# Designing a minibinder against a DUF2255 family protein

The target is a DUF2255 family protein from Lactobacillus.

Target sequence: MTEWTSEELKDFADVEALQNRPYEDDGKTFEQDIPTWTVPAGGKLYVRGAKGGDTKWVAFGTKNGGQVAVNGKKYEVDYELVTGPAEIEAVTAAFKNKYPAGPILTMMTGKVAESATVKLVKR

Starting minibinder: MSEEERIVILLTYAAGFYLFLEKNPEMLQNFEEAYEDFMKTQPGGGDFDPEEERILRRLARIVFKEAKRERRQ

Predicted complex (target, then binder):
């Protein structure tokens, strides 16, 4: 497990969305390539699936890993589903701190999205 | 996911688009540019099946027209 550096976490903190590219089962082809909100918290990096358990990139990413990109830099990552309530709560607070109030933030900080909180682990 | 939950998500994105247009009134000139710009940064922008995308785009066009109509000079 490779930790994110402070510089890397700042890059993610300073963008609205990262590019999120989970692999298909072949481990080579991207299943999707989509913008995804991201927050650093406690030295870790997180994303959330807006559709909770029905979020396709969460399913493919947790199974096959993927790539994330920010400012032209690409990182191979594993996707770890977060199940601890305290960690989920910390990630929710980080979203509220980073993103403006509104219907999208309300969705991303609701119970459905919280259930698909994912830690991005650098390979 | 139930049909109601899918509709709520689509309505959420449409409401977000309305707010985006309120904050960026210069985008009220070209629907395609405004919609593409909005969707580039929204969480899961592009994570919709073809039917969901069709519905969202229709809702977004209604939102765009209403936002344009409400703008006062």
């Amino acid at each position: 497990m490779t930790e994110w550096t402070s510089e890397e976490l700042k890059d993610f903190a300073d963008v609205e969305a990262l590019q999120n590219r989970p692999y298909e089962d072949d481990g080579k082809t991207f299943e999707q390539d989509i913008p995804t909100w991201t927050v650093p918290a406690g030295g870790k990096l997180y994303v959330r699936g807006a559709k909770g358990g029905d979020t396709k990139w969460v399913a493919f990413g947790t199974k096959n890993g993927g790539q994330v990109a920010v400012n032209g830099k690409k990182y191979e990552v594993d996707y770890e589903l977060v199940t601890g309530p305290a960690e989920i709560e910390a990630v929710t607070a980080a979203f509220k701190n980073k993103y403006p109030a509104g219907p999208i933030l309300t969705m991303m900080t609701g119970k459905v999205a919280e259930s698909a909180t994912v830690k991005l682990v650098k390979r | 996911m139930s049909e109601e939950e899918r509709i709520v998500i689509l309505l959420t994105y449409a409401a977000g688009f309305y707010l985006f247009l309120e904050k960026n009134p210069e985008m009220l000139q070209n629907f395609e540019e405004a919609y593409e710009d909005f969707m580039k940064t929204q969480p899961g922008g592009g994570d919709f099946d073809p039917e969901e995308e069709r519905i969202l785009r229709r809702l977004a066009r209604i939102v765009f027209k209403e936002a344009k109509r409400e703008r006062r000079q």

All structures and binding outcomes here come from computation, and none has been measured.

## T12->L, K40->R, F48->L and R71->A

The first candidate combines T12->L, K40->R, F48->L and R71->A, and is predicted to improve binding. In the binder's first helix, T12 rests against target P103, I104 and M107; leucine keeps P103 and M107 and trades I104 for T106. A greasier side chain plausibly suits this largely nonpolar patch, though no replacement is tested alone. Binder L48 has less contact with target K51 than phenylalanine had, position 40 still grazes target P35, and position 71 stays clear. This becomes the working design.

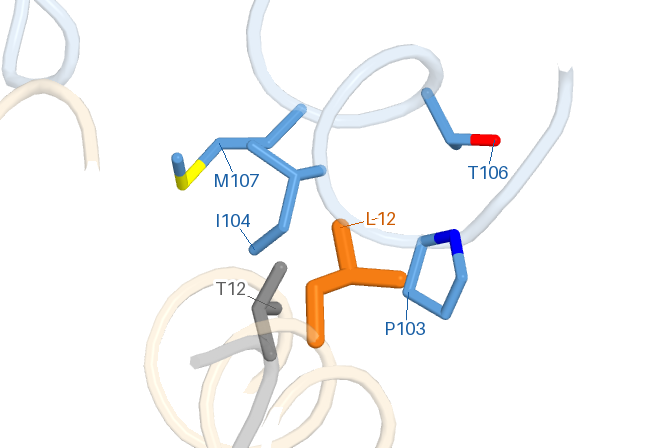
T12->L beside target P103, I104, T106 and M107, with the old side chain gray, the new one orange and target residues blue. Only one of the repeated predictions is pictured each time, with dashes for its possible hydrogen bonds; the discussion ignores those that don't recur across predictions.

## Y13->V, A15->Y, P43->L and E52->D

Together, Y13->V, A15->Y, P43->L and E52->D are predicted to impair binding severely, and the binder cannot be placed reliably. Its Y13, A15 and P43 cover target W37, P103, I104, M107 and M108 between them, while E52 forms a salt bridge with target K51. Reshaping so much nonpolar contact and shortening the acid could each do harm.

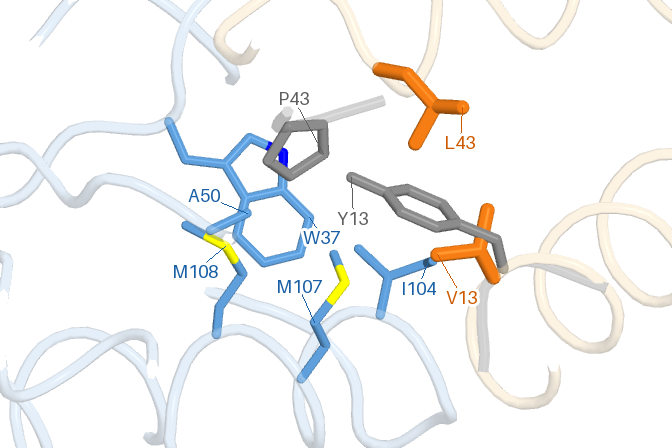
P43->L and Y13->V laid onto the earlier pose, with target W37, I104, M107 and M108.

## M1->G, I9->L, Y13->R and D47->R

With M1->G, I9->L, Y13->R and D47->R, predicted binding is greatly impaired. No dependable complex emerges, leaving only the old contacts to reason from. Glycine removes a side chain that meets target K51, D54 and V112, and leucine reshapes a contact with target M107. One arginine takes a position facing nonpolar target I104 and M107; the other displaces an aspartate hydrogen-bonded to target Q32, bringing positive charge near K51.

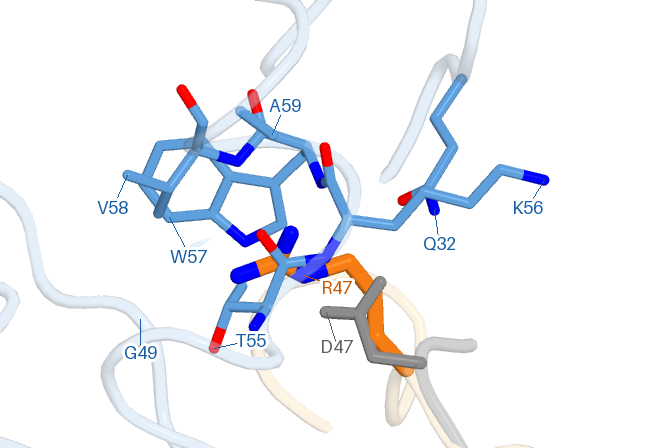
D47->R laid onto the earlier pose, near target Q32, T55, K56 and W57.

## R6->K and L12->F

The pair R6->K and L12->F is predicted to impair binding sharply. Binder R6 forms a salt bridge with target D54, despite lying near the like charge of K51, and lysine makes no lasting contact. Phenylalanine meets the same target residues as leucine, but binder E5 loses target V112. Either the missing bridge or an awkwardly bulky ring might be responsible.

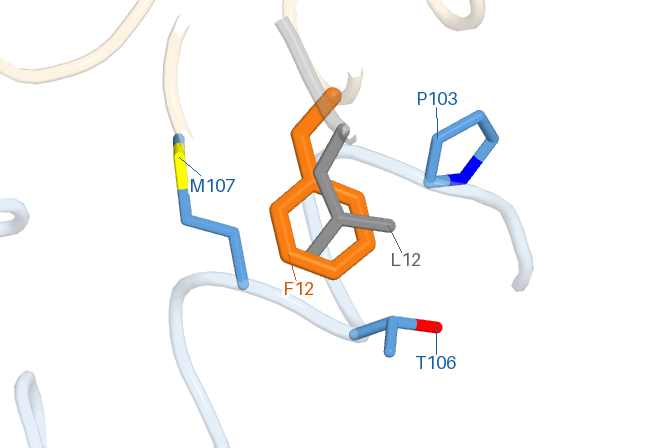
L12->F with target P103, T106 and M107.

## G16->A, T41->P, P50->A and E53->M

A candidate bearing G16->A, T41->P, P50->A and E53->M is predicted to impair binding considerably. Alanine adds contact with target P103 and I104, and positions 50 and 53 stay off the interface. The binder's loop gains backbone hydrogen bonds to target W37 and W57, while its D47 loses target Q32. These contacts hardly explain the outcome; proline may strain the end of the second helix.

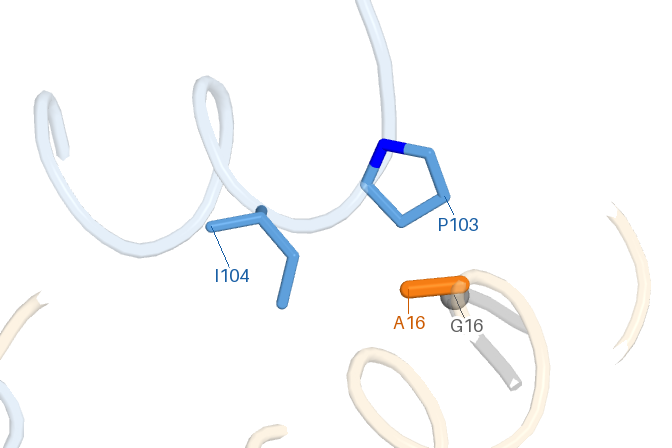
G16->A with target P103 and I104.

## I9->Y, L12->I, A15->F and G46->E

Introducing I9->Y, L12->I, A15->F and G46->E is predicted to impair binding badly, and the binder's placement becomes uncertain. The first three positions line the helix face against target P103, T106 and M107, which two new rings and a beta-branched residue may crowd. Glutamate also replaces a flexible loop glycine near target Q32.

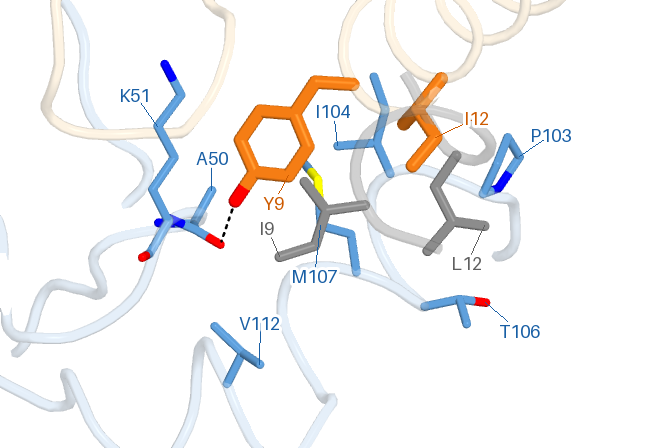
L12->I and I9->Y with target K51, P103, I104, T106 and M107.

## S2->T and E70->K

The replacements S2->T and E70->K are predicted to improve binding. Neither position holds a lasting contact before or after, so the effect is presumably indirect. The binder shifts: its M1 gains a backbone hydrogen bond to target D54, and its P43 moves from target I104 and M108 toward P35 and T36. Both replacements enter the working design.

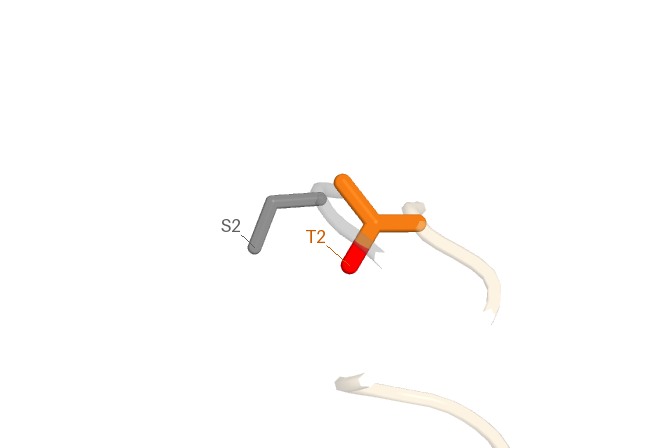
S2->T, with no target residue close enough to draw.

## M1->Y, D47->E, L48->I and D49->K

Predicted binding is heavily impaired by M1->Y, D47->E, L48->I and D49->K, with no trustworthy arrangement of the two chains. In the working design, binder M1 lies against target K51 and D54, and D47 hydrogen-bonds to target Q32, K51 and K56. All four positions neighbor K51, so the new lysine may be repelled, and tyrosine may fit poorly where flexible methionine sat.

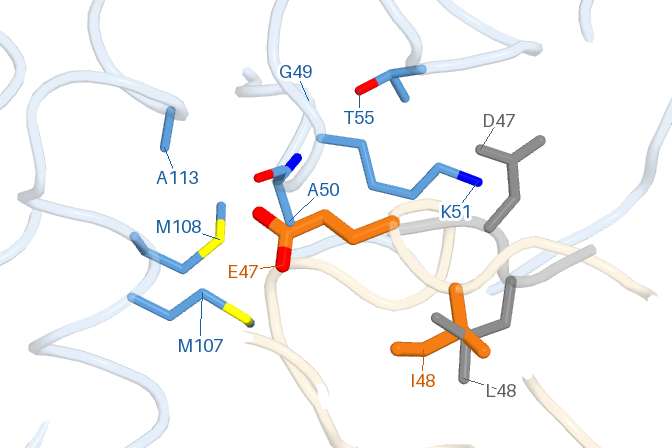
D47->E and L48->I laid onto the earlier pose, near target A50, K51 and T55.

## Q42->M, G44->F, D47->L and D49->V

Making Q42->M, G44->F, D47->L and D49->V is predicted to impair binding drastically, and yields no reliable complex. Binder G44 makes a backbone hydrogen bond with target W37, possibly in a conformation that phenylalanine disfavors. Leucine cannot supply the side-chain hydrogen bonds of D47, and the loop loses two acids near target K51.

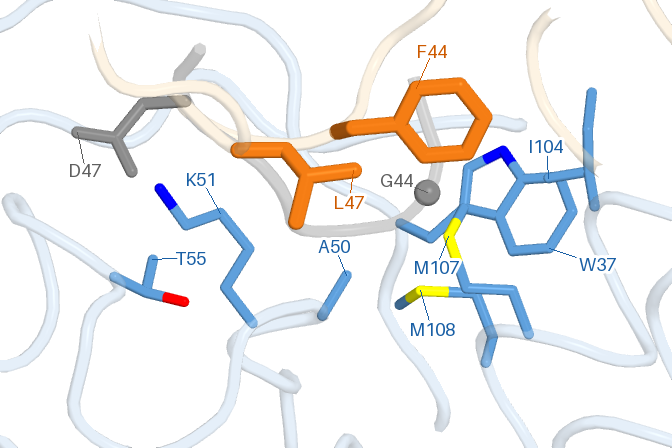
D47->L and G44->F with target W37, K51, I104, M107 and M108.

## A15->I, G44->L, D47->Q and L48->M

The set A15->I, G44->L, D47->Q and L48->M is predicted to impair binding greatly. The binding mode is again unresolved. Isoleucine adds branched bulk against target P103, and leucine restricts the backbone that bonds to target W37. Glutamine can still make hydrogen bonds, but lacks the charge that probably suits target K51 and K56.

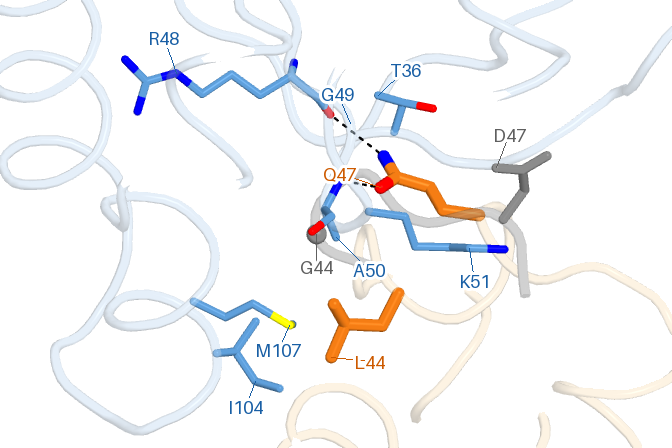
D47->Q and G44->L with target T36, A50, K51 and I104.

## F20->Y and G46->D

Combining F20->Y and G46->D is predicted to impair binding. Position 20 stays off the target. Where glycine only brushed target A50, aspartate hydrogen-bonds to W57 and the backbone of A50 and K51. However, binder M1, G44 and G45 lose backbone hydrogen bonds to target D54, W37 and W57, respectively, so the new bonds may not repay the old.

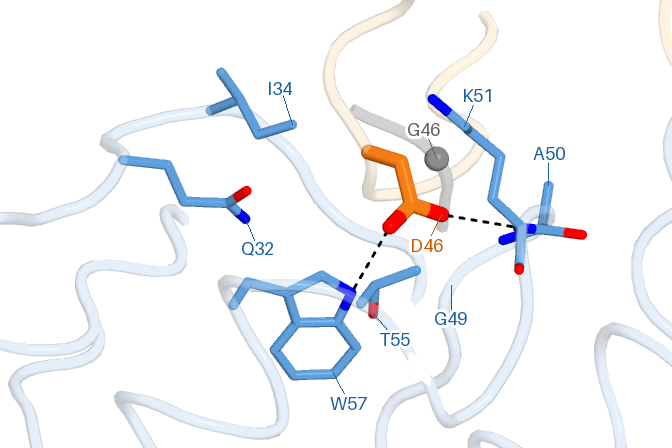
G46->D with target G49, A50, K51 and W57.

## R40->Q, Q42->I, G44->K and D47->S

For R40->Q, Q42->I, G44->K and D47->S, the prediction is strongly impaired binding. Binder I42 gains contact with target I104 and K44 with target I34, but the backbone bond to W37 disappears. Serine keeps only the backbone bond to target K51, giving up Q32, K56 and W57. Binder I9 and Y13 also lose target M107 and I104, respectively, suggesting that disturbing the loop loosens the helix too.

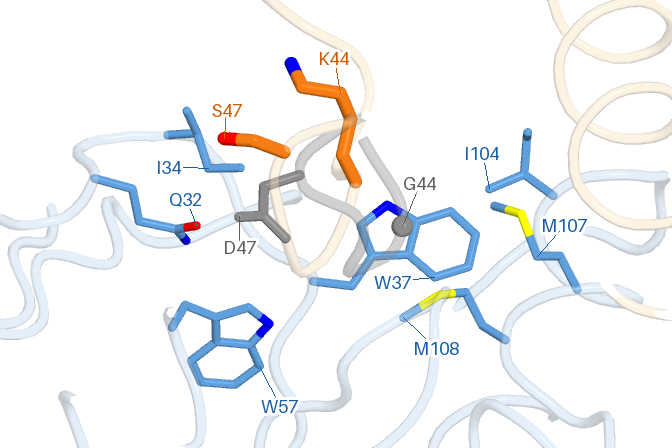
D47->S and G44->K with target Q32, I34, W37 and W57.

## V8->T, F31->P, G46->D and I62->A

The candidate with V8->T, F31->P, G46->D and I62->A is predicted to improve binding. Only position 46 touches the target, and this time aspartate rests against I34. The binder shifts, returning its P43 to target I104 and M108 at the expense of P35, T36 and the bond between binder G44 and target W37. Since G46->D also appeared in an unfavorable candidate, the other three may matter by adjusting the binder's fold. All four join the working design.

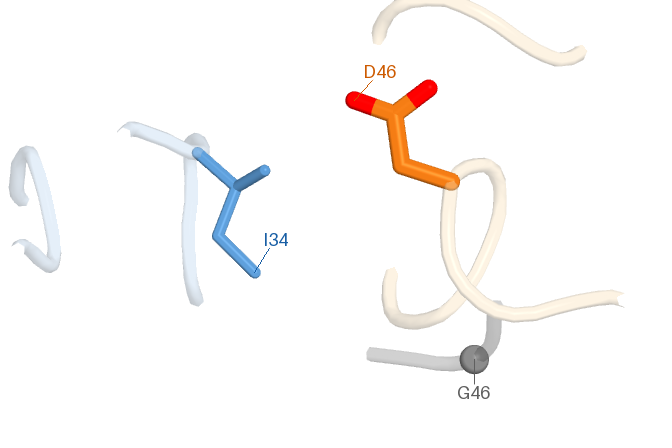
G46->D beside target I34, with the old binder laid onto the new pose.

## R6->Q, Y13->V, L19->M and P43->L

Taken together, R6->Q, Y13->V, L19->M and P43->L are predicted to impair binding markedly. Valine keeps target M107 but no longer reaches I104, and leucine exchanges proline's contacts with target W37, I104 and M108 for M107 alone. Binder F38 also loses I104, and M1 loses side-chain contact with target K51 and D54. Methionine 19 preserves contact with target P103, while glutamine 6 sits clear. Uncovering I104 seems a likely cost.

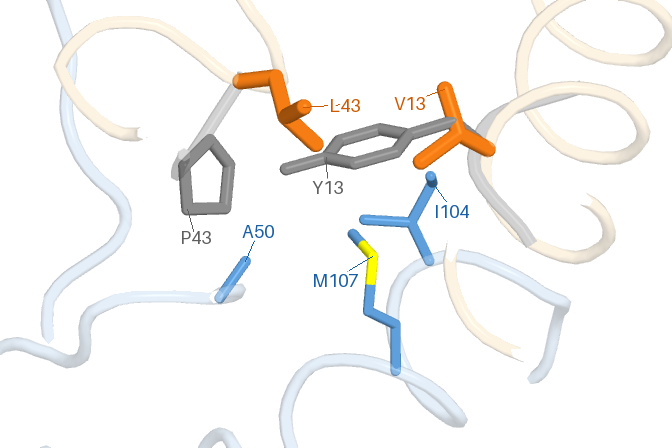
P43->L and Y13->V with target A50, I104 and M107, the old binder laid onto the new pose.

## M1->Q, R6->A, G16->F and G44->K

Binding is predicted to be severely impaired by M1->Q, R6->A, G16->F and G44->K, and no credible placement is found. Alanine removes a like charge near target K51, but any benefit is evidently outweighed. Glutamine alters the N-terminal contact with target K51 and D54, and large side chains replace glycines near target P103 and A50, where room may be scarce.

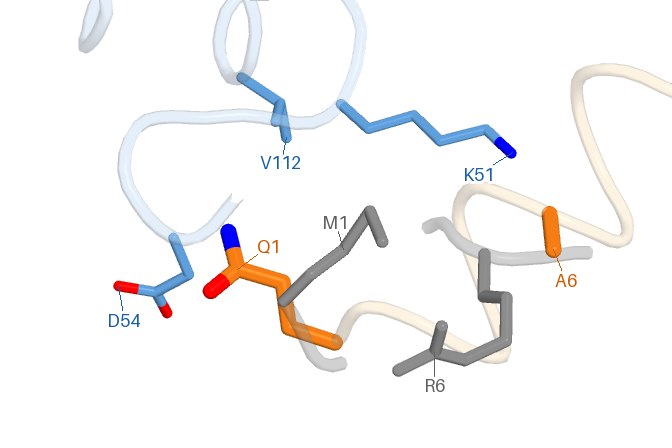
M1->Q and R6->A with target K51, D54 and V112.

## L12->T and D46->M

Pairing L12->T with D46->M is predicted to impair binding substantially. Threonine returns to its original contacts, target P103, I104 and M107, while methionine only skims target I34. Binder F38 loses target I104, and D47 loses side-chain contact with target K51 and its bond to the K56 backbone. This fits a preference for leucine at 12, though the loop replacement could equally be responsible.

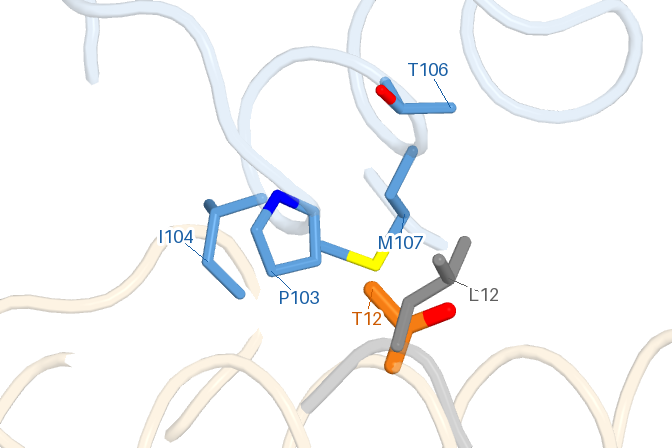
L12->T with target P103, I104, T106 and M107.

## A15->E and D47->E

With A15->E and D47->E, predicted binding is essentially unchanged. Glutamate 15 still rests on target P103, perhaps through its flexible aliphatic portion. Glutamate 47 retains aspartate's interactions with target K51 and K56 and adds a hydrogen bond to Q32. Either acid thus appears acceptable there, but the working design keeps A15 and D47.

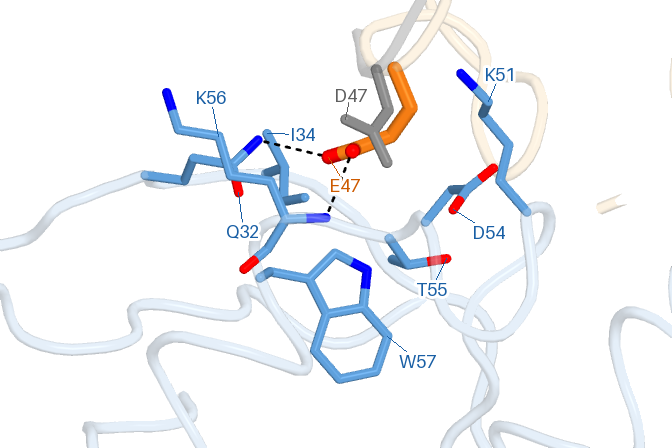
D47->E with target Q32, K51, T55 and K56.

## A15->W, F38->V, R40->L and P43->L

The combination A15->W, F38->V, R40->L and P43->L is predicted to impair binding profoundly, leaving the binder without a convincing position. Its F38 and P43 both cover target I104, and valine and leucine probably fail to reproduce that fit. Tryptophan may also crowd target P103, whereas R40 had only marginal contact with target P35 to lose.

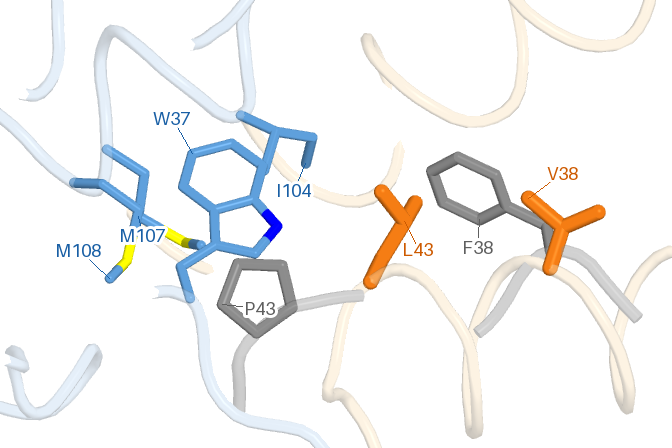
P43->L and F38->V laid onto the earlier pose, with target W37, I104, M107 and M108.

## L12->D and Q42->L

Replacing two residues, L12->D and Q42->L, is predicted to impair binding greatly, and no dependable complex results. Binder Q42 only brushes target I104, whereas L12 sits against P103, T106 and M107. Burying a short charged side chain there without a partner is the likelier problem.

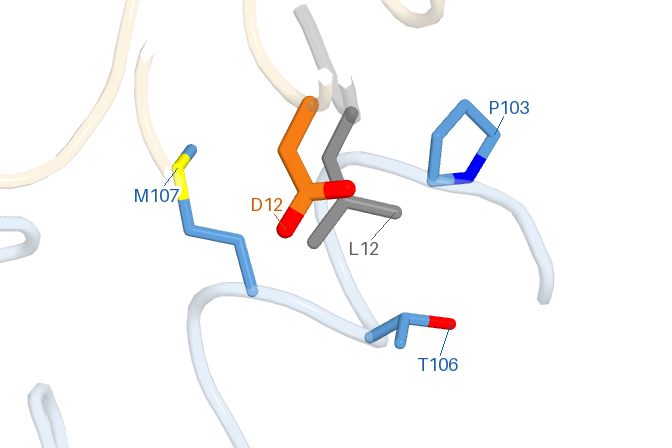
L12->D with target P103, T106 and M107.

## The resulting design and the target's preferences

The best design carries S2->T, V8->T, T12->L, F31->P, K40->R, G46->D, F48->L, I62->A, E70->K and R71->A. It is predicted to bind far better than the starting design, with a confidently modelled interface.

Final sequence: MTEEERITILLLYAAGFYLFLEKNPEMLQNPEEAYEDFMRTQPGGDDLDPEEERILRRLARAVFKEAKRKARQ

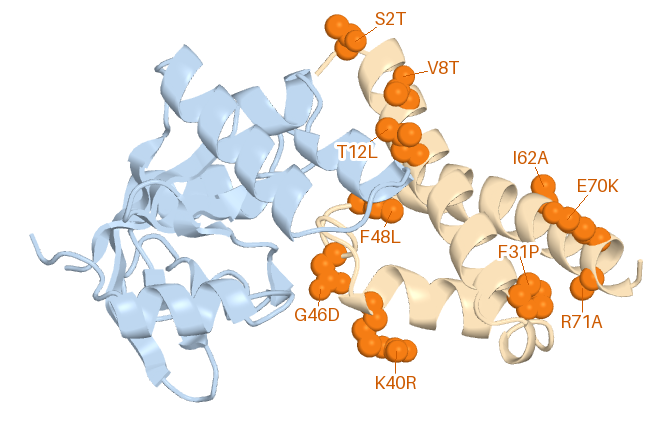
The final complex, with the target pale blue, the binder pale orange and side chains that differ from the start as orange spheres.

The predictions favor close nonpolar cover of target P103, I104, M107 and M108. The binder's first helix supplies I9, L12, Y13, A15 and L19, joined by F38 and by P43, which also meets target W37. At position 12, leucine fares better than smaller, beta-branched, aromatic or charged alternatives. Position 15 accepts alanine or glutamate, while every candidate with a ring or isoleucine there does poorly.

Around target K51 and K56, the predictions favor acids on the binder: aspartate or glutamate at 47, and E52 for its salt bridge with K51. Binder M1 is worth keeping against target K51 and D54, whereas the value of D46 beside target I34 depends on context.

The replacements to avoid are those that put bulk at binder G16 or G44, leucine at 43, a small or charged residue at 13, or anything nonacidic at 47. Because every candidate changes several residues, these preferences remain inferences, and some predicted gains accompany replacements that make no lasting contact with the target.